User: How can a small protein grip a site that combines a strand's hydrogen-bonding backbone, greasy side chains and nearby charges? The target is a DUF3854 domain-containing protein from unclassified Roseofilum.

Target: MTNNTPVTQEIVTIASHTSLANDGAAPILSDKDWLEQQLDGSGIKNPLLRKQFKVCSEGFTIEGVDIDGKPNRDSWQKRNRYPEKHLNKDGKPIKYITQKKKPGEEHGRYDAFLPVGKVRHYKALSEKHQPFFDTLSEDEQDEVTITSLGQFLLKYPSFPIIITEGAKKACCGLENGHIAISIPGCSMWHKSQSTELIPILDVLCVKGRPVYVALDSDFREKPEVKRDSRAISCPRGTRL

Starting 80-residue minibinder: GDDTFYLGRLYRVDVDGVTVVWVALMEDGEPLEDVFRRNEDGSYSLIPSEVVRLLAELYPELTEEQLEEAAREIVEEDAQ

The two are predicted to dock like this:
Amino acid sequence: MTNNTPVTQEIVTIASHTSLANDGAAPILSDKDWLEQQLDGSGIKNPLLRKQFKVCSEGFTIEGVDIDGKPNRDSWQKRNRYPEKHLNKDGKPIKYITQKKKPGEEHGRYDAFLPVGKVRHYKALSEKHQPFFDTLSEDEQDEVTITSLGQFLLKYPSFPIIITEGAKKACCGLENGHIAISIPGCSMWHKSQSTELIPILDVLCVKGRPVYVALDSDFREKPEVKRDSRAISCPRGTRL
Amino acid sequence: GDDTFYLGRLYRVDVDGVTVVWVALMEDGEPLEDVFRRNEDGSYSLIPSEVVRLLAELYPELTEEQLEEAAREIVEEDAQ
Repeated sequence: MTNNTPVTQEIVTIASHTSLANDGAAPILSDKDWLEQQLDGSGIKNPLLRKQFKVCSEGFTIEGVDIDGKPNRDSWQKRNRYPEKHLNKDGKPIKYITQKKKPGEEHGRYDAFLPVGKVRHYKALSEKHQPFFDTLSEDEQDEVTITSLGQFLLKYPSFPIIITEGAKKACCGLENGHIAISIPGCSMWHKSQSTELIPILDVLCVKGRPVYVALDSDFREKPEVKRDSRAISCPRGTRL
Repeated sequence: GDDTFYLGRLYRVDVDGVTVVWVALMEDGEPLEDVFRRNEDGSYSLIPSEVVRLLAELYPELTEEQLEEAAREIVEEDAQ
């Protein structure tokens, strides 16, 4: 049985681009100040989004929410501040760590990062999509402003999403009026050793929803790019 | 690093219990595969027979009928 989907390129170690880790001597900042600098550099201003990133020793942890807006432990990741201290089997630095396999489980659990909050928390979202919101009745507009982003997406399956790599990029997308969701690694679209999409993607990638993808240059260096990116469609009017 | 971006679209079709996922990417705004026809307004449209051919390479376990169904649904979704 072949695994031919983009998400079946499982077990590709996410080799971070060393260029991002190699910008010269790192400033001697506390781990907290380093996290603040990372968030500022990504344009993440909303306090709710910033709270999804928590300082830890030599890095920070990241945790998204589920469809109902509750903490999603499976989306947990740690960003290593010093990836060069954490080499994979190929000698490449590990920038992000997902949960380890628990005793009795075949695989470590992971899921996509969905930003916290409700539609009302993100003015840029309402402004960017004003034609959509103008089609809703006043009662519908009031109702959707109090729902989580996940519940909003379930109610309106034609509303577009962007899939990116990295929680900071997803949050940056939201700051700019796009509902963006991140995968923990460029090949981690599906459950390990499975064709099933990871839970957040399985629920949200439904017929009728435009699902856009935005990946950076390190995507090119991975084997799955050559097998799964052979076909291209032009996204109509999508800008990130 | 390099500022090359891959922008694209994910298509999902479930055919007989198999989830067909295809991520169609543009490299810096240019199509990577010959599955597109360029329209007069400069946009791109999928060529159904070429999508079938590509999916056959990605999902060799599917029958031609299943591949044609998946491609048809993808082309319809792209046209929306």

Reply: The binder's first strand pairs with target Val211, Val213 and Leu215. Binder Leu10 rests against target Trp189, and binder Arg12 forms a salt bridge with target Asp202. All structures and outcomes here are computed, so experiments might disagree.

User: Is the binder predicted to hold more tightly with arginine in place of Tyr6, glutamate in place of Ala24 and aspartate in place of Glu61?

Reply: No, predicted binding is weaker. Binder Arg6 keeps its backbone bond and adds a salt bridge to target Asp218, while binder Glu24 hydrogen-bonds to target Asn3. These gains don't explain the decline. The starting design remains the current lead.

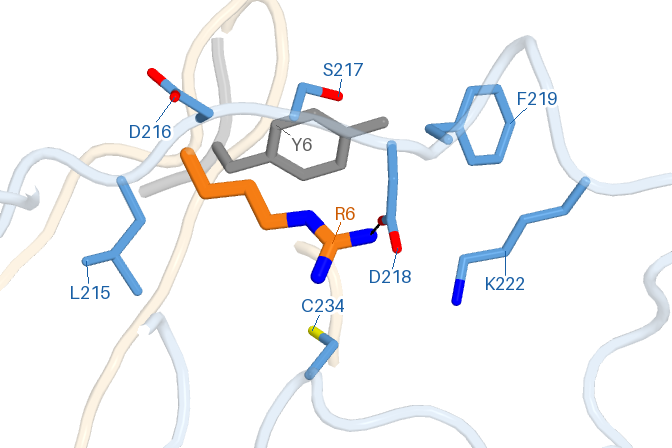
Arginine (orange) in place of Tyr6 (gray), with target Leu215, Ser217 and Asp218 (blue). The close-ups each come from a single predicted structure, whose polar contacts are dashed; the text counts only contacts that most of the models share.

User: Does binding get worse or better with proline in place of Met26, asparagine in place of Tyr59 and lysine in place of Ala79?

Reply: Far worse, the predictions say. None of the replaced residues has a steady target contact. Proline lacks a backbone hydrogen-bond donor and may distort the binder's second strand, though its effect isn't isolated.

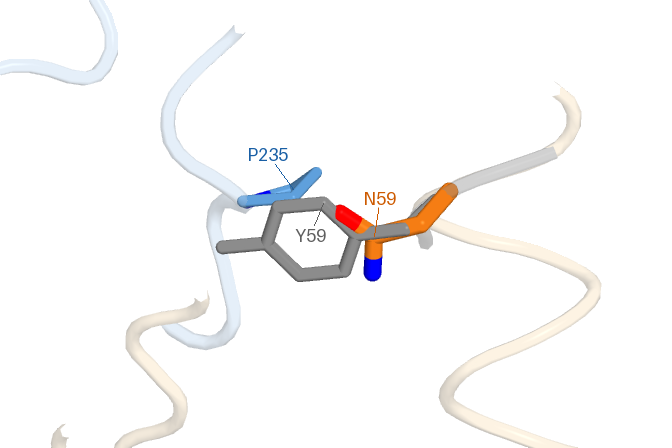
Asparagine in place of Tyr59, with target Pro235, the old binder overlaid on the new pose.

User: Do threonine in place of Gly1, asparagine in place of Tyr11 and threonine in place of Leu46 strengthen or weaken binding?

Reply: They are predicted to weaken it. These positions make no lasting target contact before or after, suggesting an indirect effect. The binder shifts, and its Leu25 leaves target Val213.

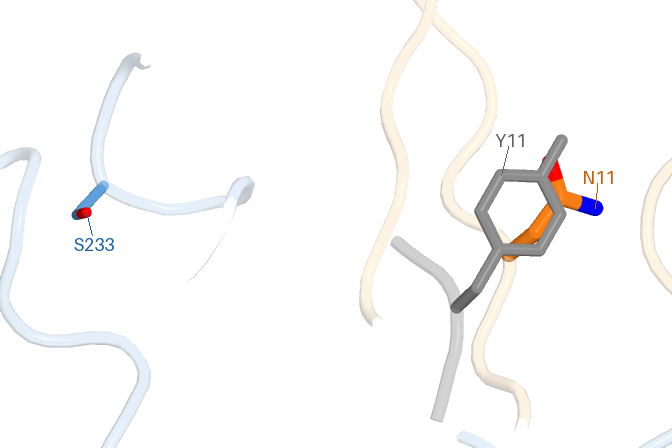
Asparagine in place of Tyr11, with target Ser233.

User: Which way do histidine in place of Arg12, threonine in place of Val35 and phenylalanine in place of Glu77 push binding?

Reply: Sharply downward in the prediction, with no reliable placement of the binder. Histidine is shorter and mostly neutral, so it probably cannot reproduce arginine's salt bridge and hydrogen bonds to the backbone of target Asp202 and Cys205. The other changes may contribute.

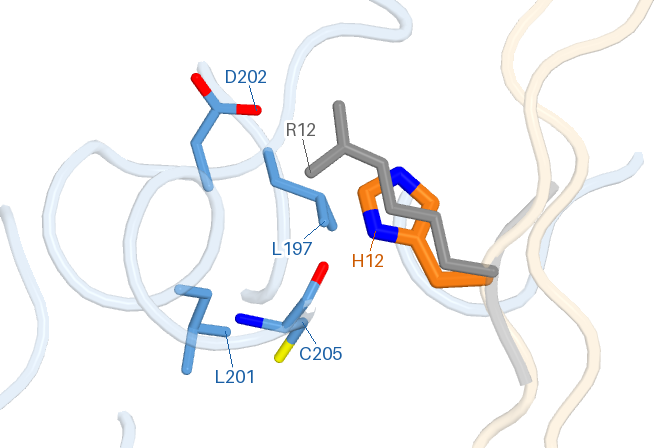
Histidine in place of Arg12, overlaid on the earlier pose, with target Asp202 and Cys205.

User: Is binding tighter with isoleucine in place of Arg12, valine in place of Leu32 and arginine in place of Leu54?

Reply: No, modelled binding is weaker. Binder Ile12 touches target Cys205 but loses arginine's polar bonds. A new hydrogen bond from binder Arg54 to target Ser233 apparently doesn't compensate.

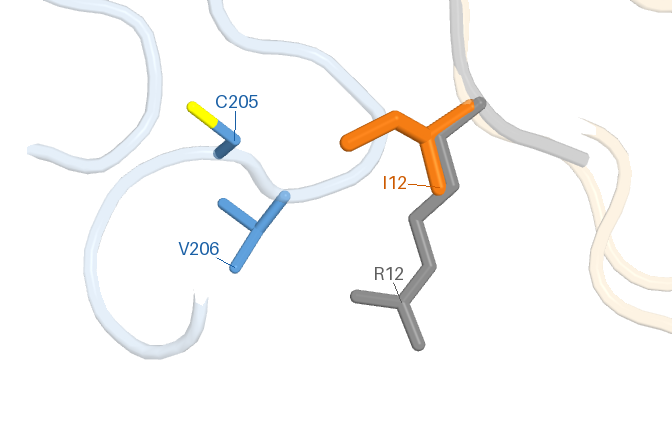
Isoleucine in place of Arg12, with target Cys205 and Val206, the old binder overlaid on the new pose.

User: Is it worse or better with leucine in place of Arg12, asparagine in place of Glu57 and arginine in place of Leu58?

Reply: Worse is the prediction. Binder Leu12 also trades polar bonds for nonpolar contact with target Cys205, which binder Leu10 now misses. Neither helix change engages the target, making the lost Arg12 a plausible cause.

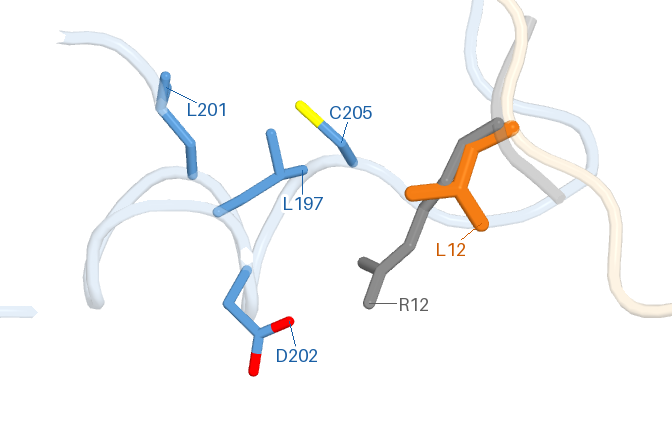
Leucine in place of Arg12, with target Asp202 and Cys205.

User: Does a variant with arginine in place of Ala24, methionine in place of Leu54 and asparagine in place of Ala79 strengthen or weaken binding?

Reply: Neither; predicted binding stays about the same. Binder Arg24 and Asn79 only graze target Asn3 and Met1, respectively, and position 54 stays unengaged. The changes aren't kept.

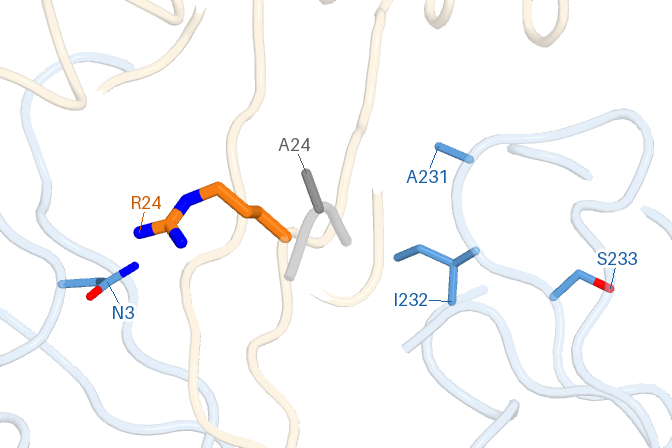
Arginine in place of Ala24, with target Asn3 and Ser233.

User: Where do glutamate in place of Asp2, isoleucine in place of Tyr6 and asparagine in place of Glu33 push binding?

Reply: Downward, as computed. Binder Ile6 adds contacts with target Ser217, Phe219 and Arg220, but binder position 33 lets go of target Arg230, and binder Leu25 moves from target Val213 to Ile232. No single change can be blamed.

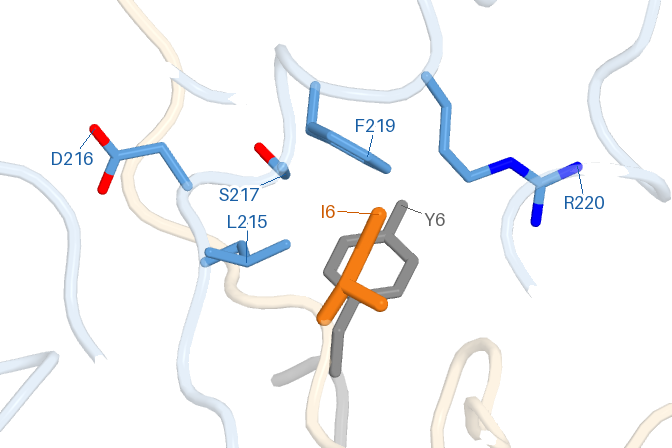
Isoleucine in place of Tyr6, with target Ser217, Phe219 and Arg220.

User: Does the binder hold more tightly with valine in place of Tyr6, asparagine in place of Tyr11 and arginine in place of Ala24?

Reply: No, weaker binding is expected. Binder Val6 keeps the backbone bond and meets target Phe219, while binder Leu25 loses target Val213. Both variants with Asn11 fare worse, though that residue has no steady target contact to explain why.

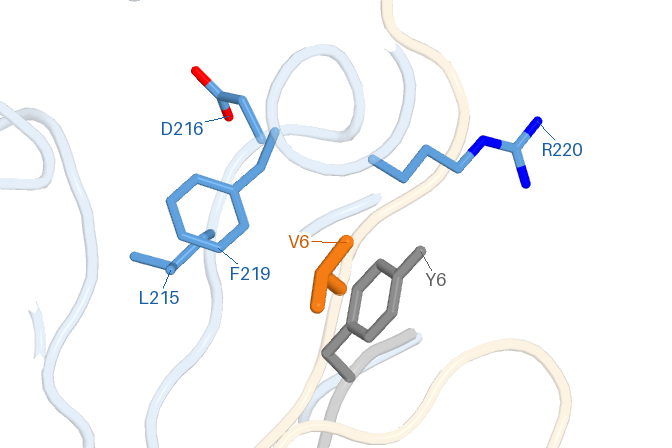
Valine in place of Tyr6, with target Leu215 and Phe219.

User: Is binding worse or better with alanine in place of Arg53, phenylalanine in place of Leu54 and lysine in place of Leu58?

Reply: Better, by prediction, and this variant becomes the current lead. The binder shifts, but among these previously unengaged helix positions only Lys58 even brushes the target, at Arg236. The contacts leave the gain unexplained.

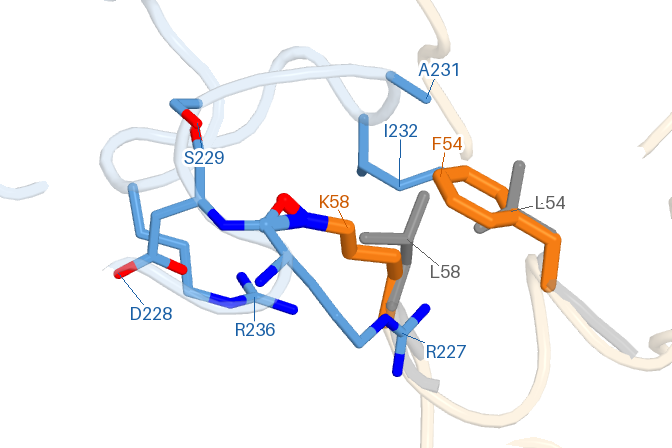
Lysine in place of Leu58 and phenylalanine in place of Leu54, with target Ile232 and Arg236, the old binder overlaid on the new pose.

User: Do glycine in place of Asp2, leucine in place of Tyr6 and valine in place of Leu25 strengthen or weaken that lead's binding?

Reply: Neither; computed binding is essentially unchanged, so the current lead stays. Binder position 2 loses a hydrogen bond to target Ser217, and position 6 retains only its backbone bond. Binder Val25 still reaches target Val213, and binder Val21 gains target Trp189, perhaps offsetting the losses.

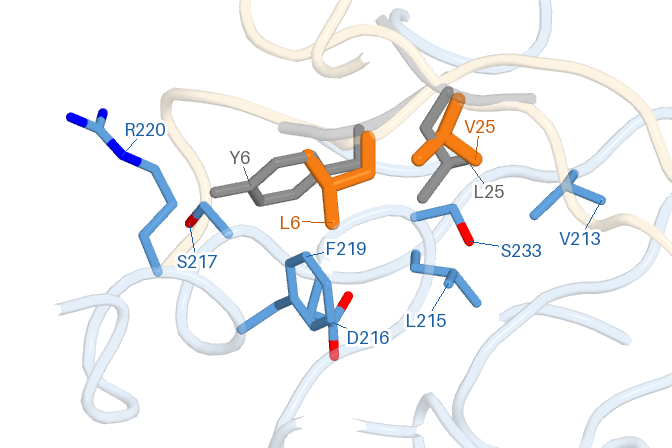
Leucine in place of Tyr6 and valine in place of Leu25, with target Val213, Leu215 and Phe219.

User: In which direction do glutamine in place of Leu25 and tyrosine in place of Glu27 push binding?

Reply: Downward, as modelled. The binder's polar Gln25 abandons target Val213, and its Tyr27 lies against target Lys222, giving up a salt bridge to target Arg220. Either loss could matter.

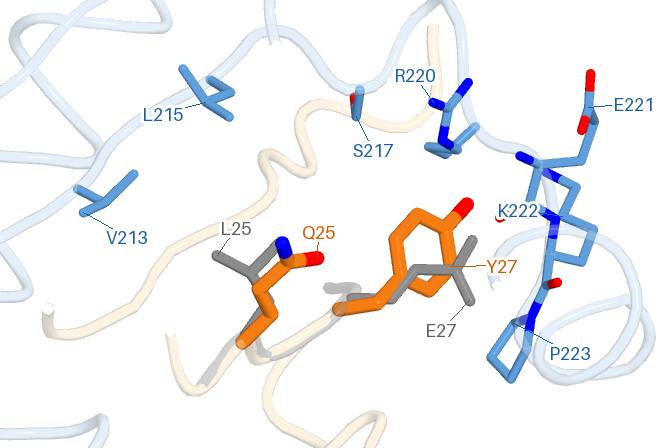
Tyrosine in place of Glu27 and glutamine in place of Leu25, with target Val213, Arg220 and Lys222.

User: Is binding tighter with serine in place of Ala24, asparagine in place of Asp28 and glutamine in place of Glu33?

Reply: Yes, predicted binding is tighter, and all three join the current lead. Their contacts don't show why: position 24 still skims target Met1, and the others stay unengaged. Binder Leu25 slides from target Val213 to Leu215, so leaving Val213 isn't always costly. Removing two negative charges might help.

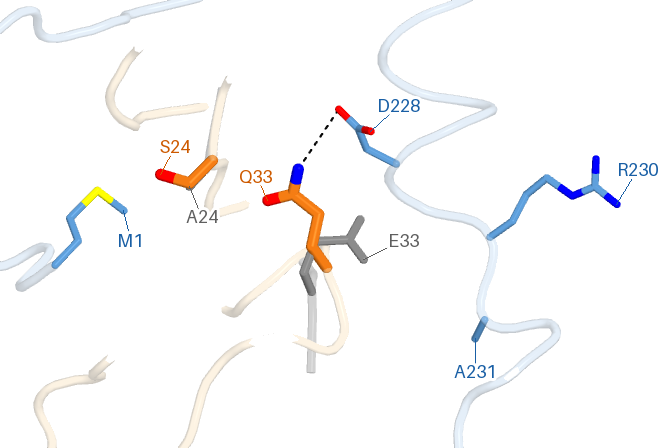
Glutamine in place of Glu33 and serine in place of Ala24, with target Met1 and Arg230.

User: Does binding get worse or better with isoleucine in place of Tyr6 and glutamine in place of Glu73?

Reply: Better, the predictions indicate, and both carry forward. Tyrosine meets target Phe219 and Arg220, whereas isoleucine nestles against target Leu215, Ser217 and Phe219. Binder position 73 loses a faint contact with target Lys207. Branched isoleucine suits strands, but it also appears in an earlier, poorer variant, so any benefit seems to depend on context.

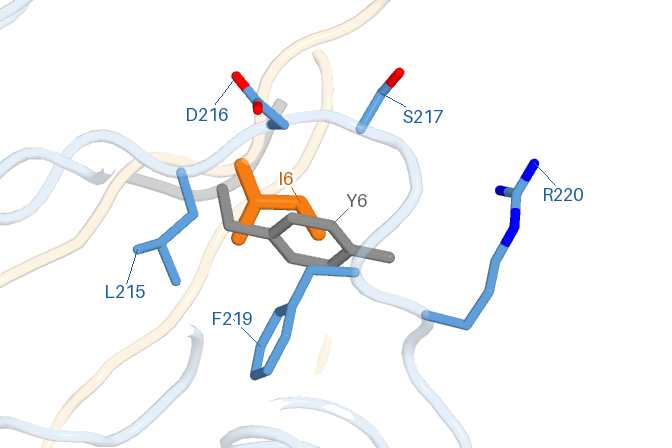
Isoleucine in place of Tyr6, with target Leu215, Ser217 and Phe219.

User: Do proline in place of Ser24 and serine in place of Tyr44 strengthen or weaken binding?

Reply: They are predicted to weaken it greatly. Binder Tyr44 only grazes target Met1 and Thr2, and neither new residue engages the target. Yet binder Val21 and Lys58 both lose target His190. Proline may disrupt the second strand, or removing tyrosine may loosen the fold.

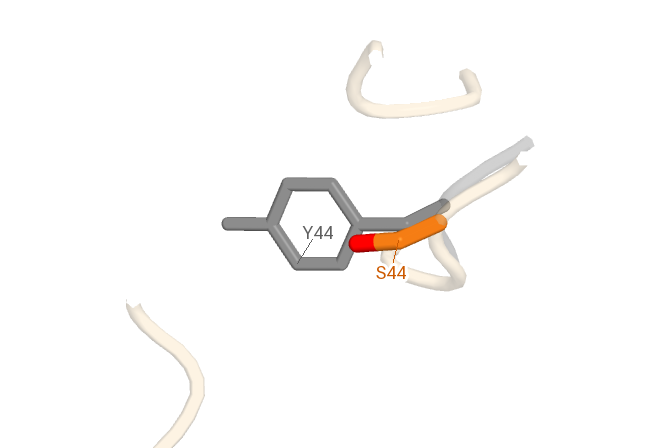
Serine in place of Tyr44, the old binder overlaid on the new pose.

User: Which design comes out best, and what does this target want?

Reply: The current lead, with Ile6, Ser24, Asn28, Gln33, Ala53, Phe54, Lys58 and Gln73, is predicted to bind far better than the start, with a confidently modelled interface.

Its sequence: GDDTFILGRLYRVDVDGVTVVWVSLMENGEPLQDVFRRNEDGSYSLIPSEVVAFLAEKYPELTEEQLEEAARQIVEEDAQ

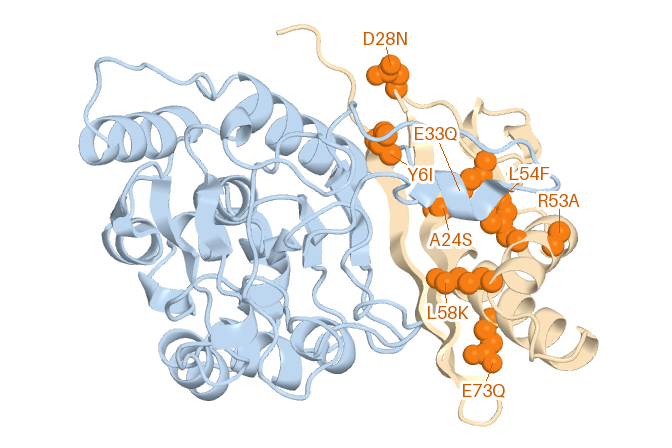
The final complex, with the target pale blue, the binder pale orange and changed side chains as orange spheres.

The predictions favor a binder strand whose positions 6, 8 and 10 pair with the backbone of target Leu215, Val213 and Val211. Nonpolar binder side chains surround it: Phe5 and Leu7 against a target helix, Ile6 and Leu25 against target Phe219, Leu10 and Val23 against target Trp189, and Val21 against target Leu197. Complementary charges flank these, with binder Arg12 at target Asp202 and binder Glu27 at target Arg220, while binder Lys58 hydrogen-bonds to target His190.

They disfavor replacing binder Arg12, putting proline in the second strand, or giving up nonpolar position 25 together with acidic position 27. Every variant combines changes, so each preference remains an inference.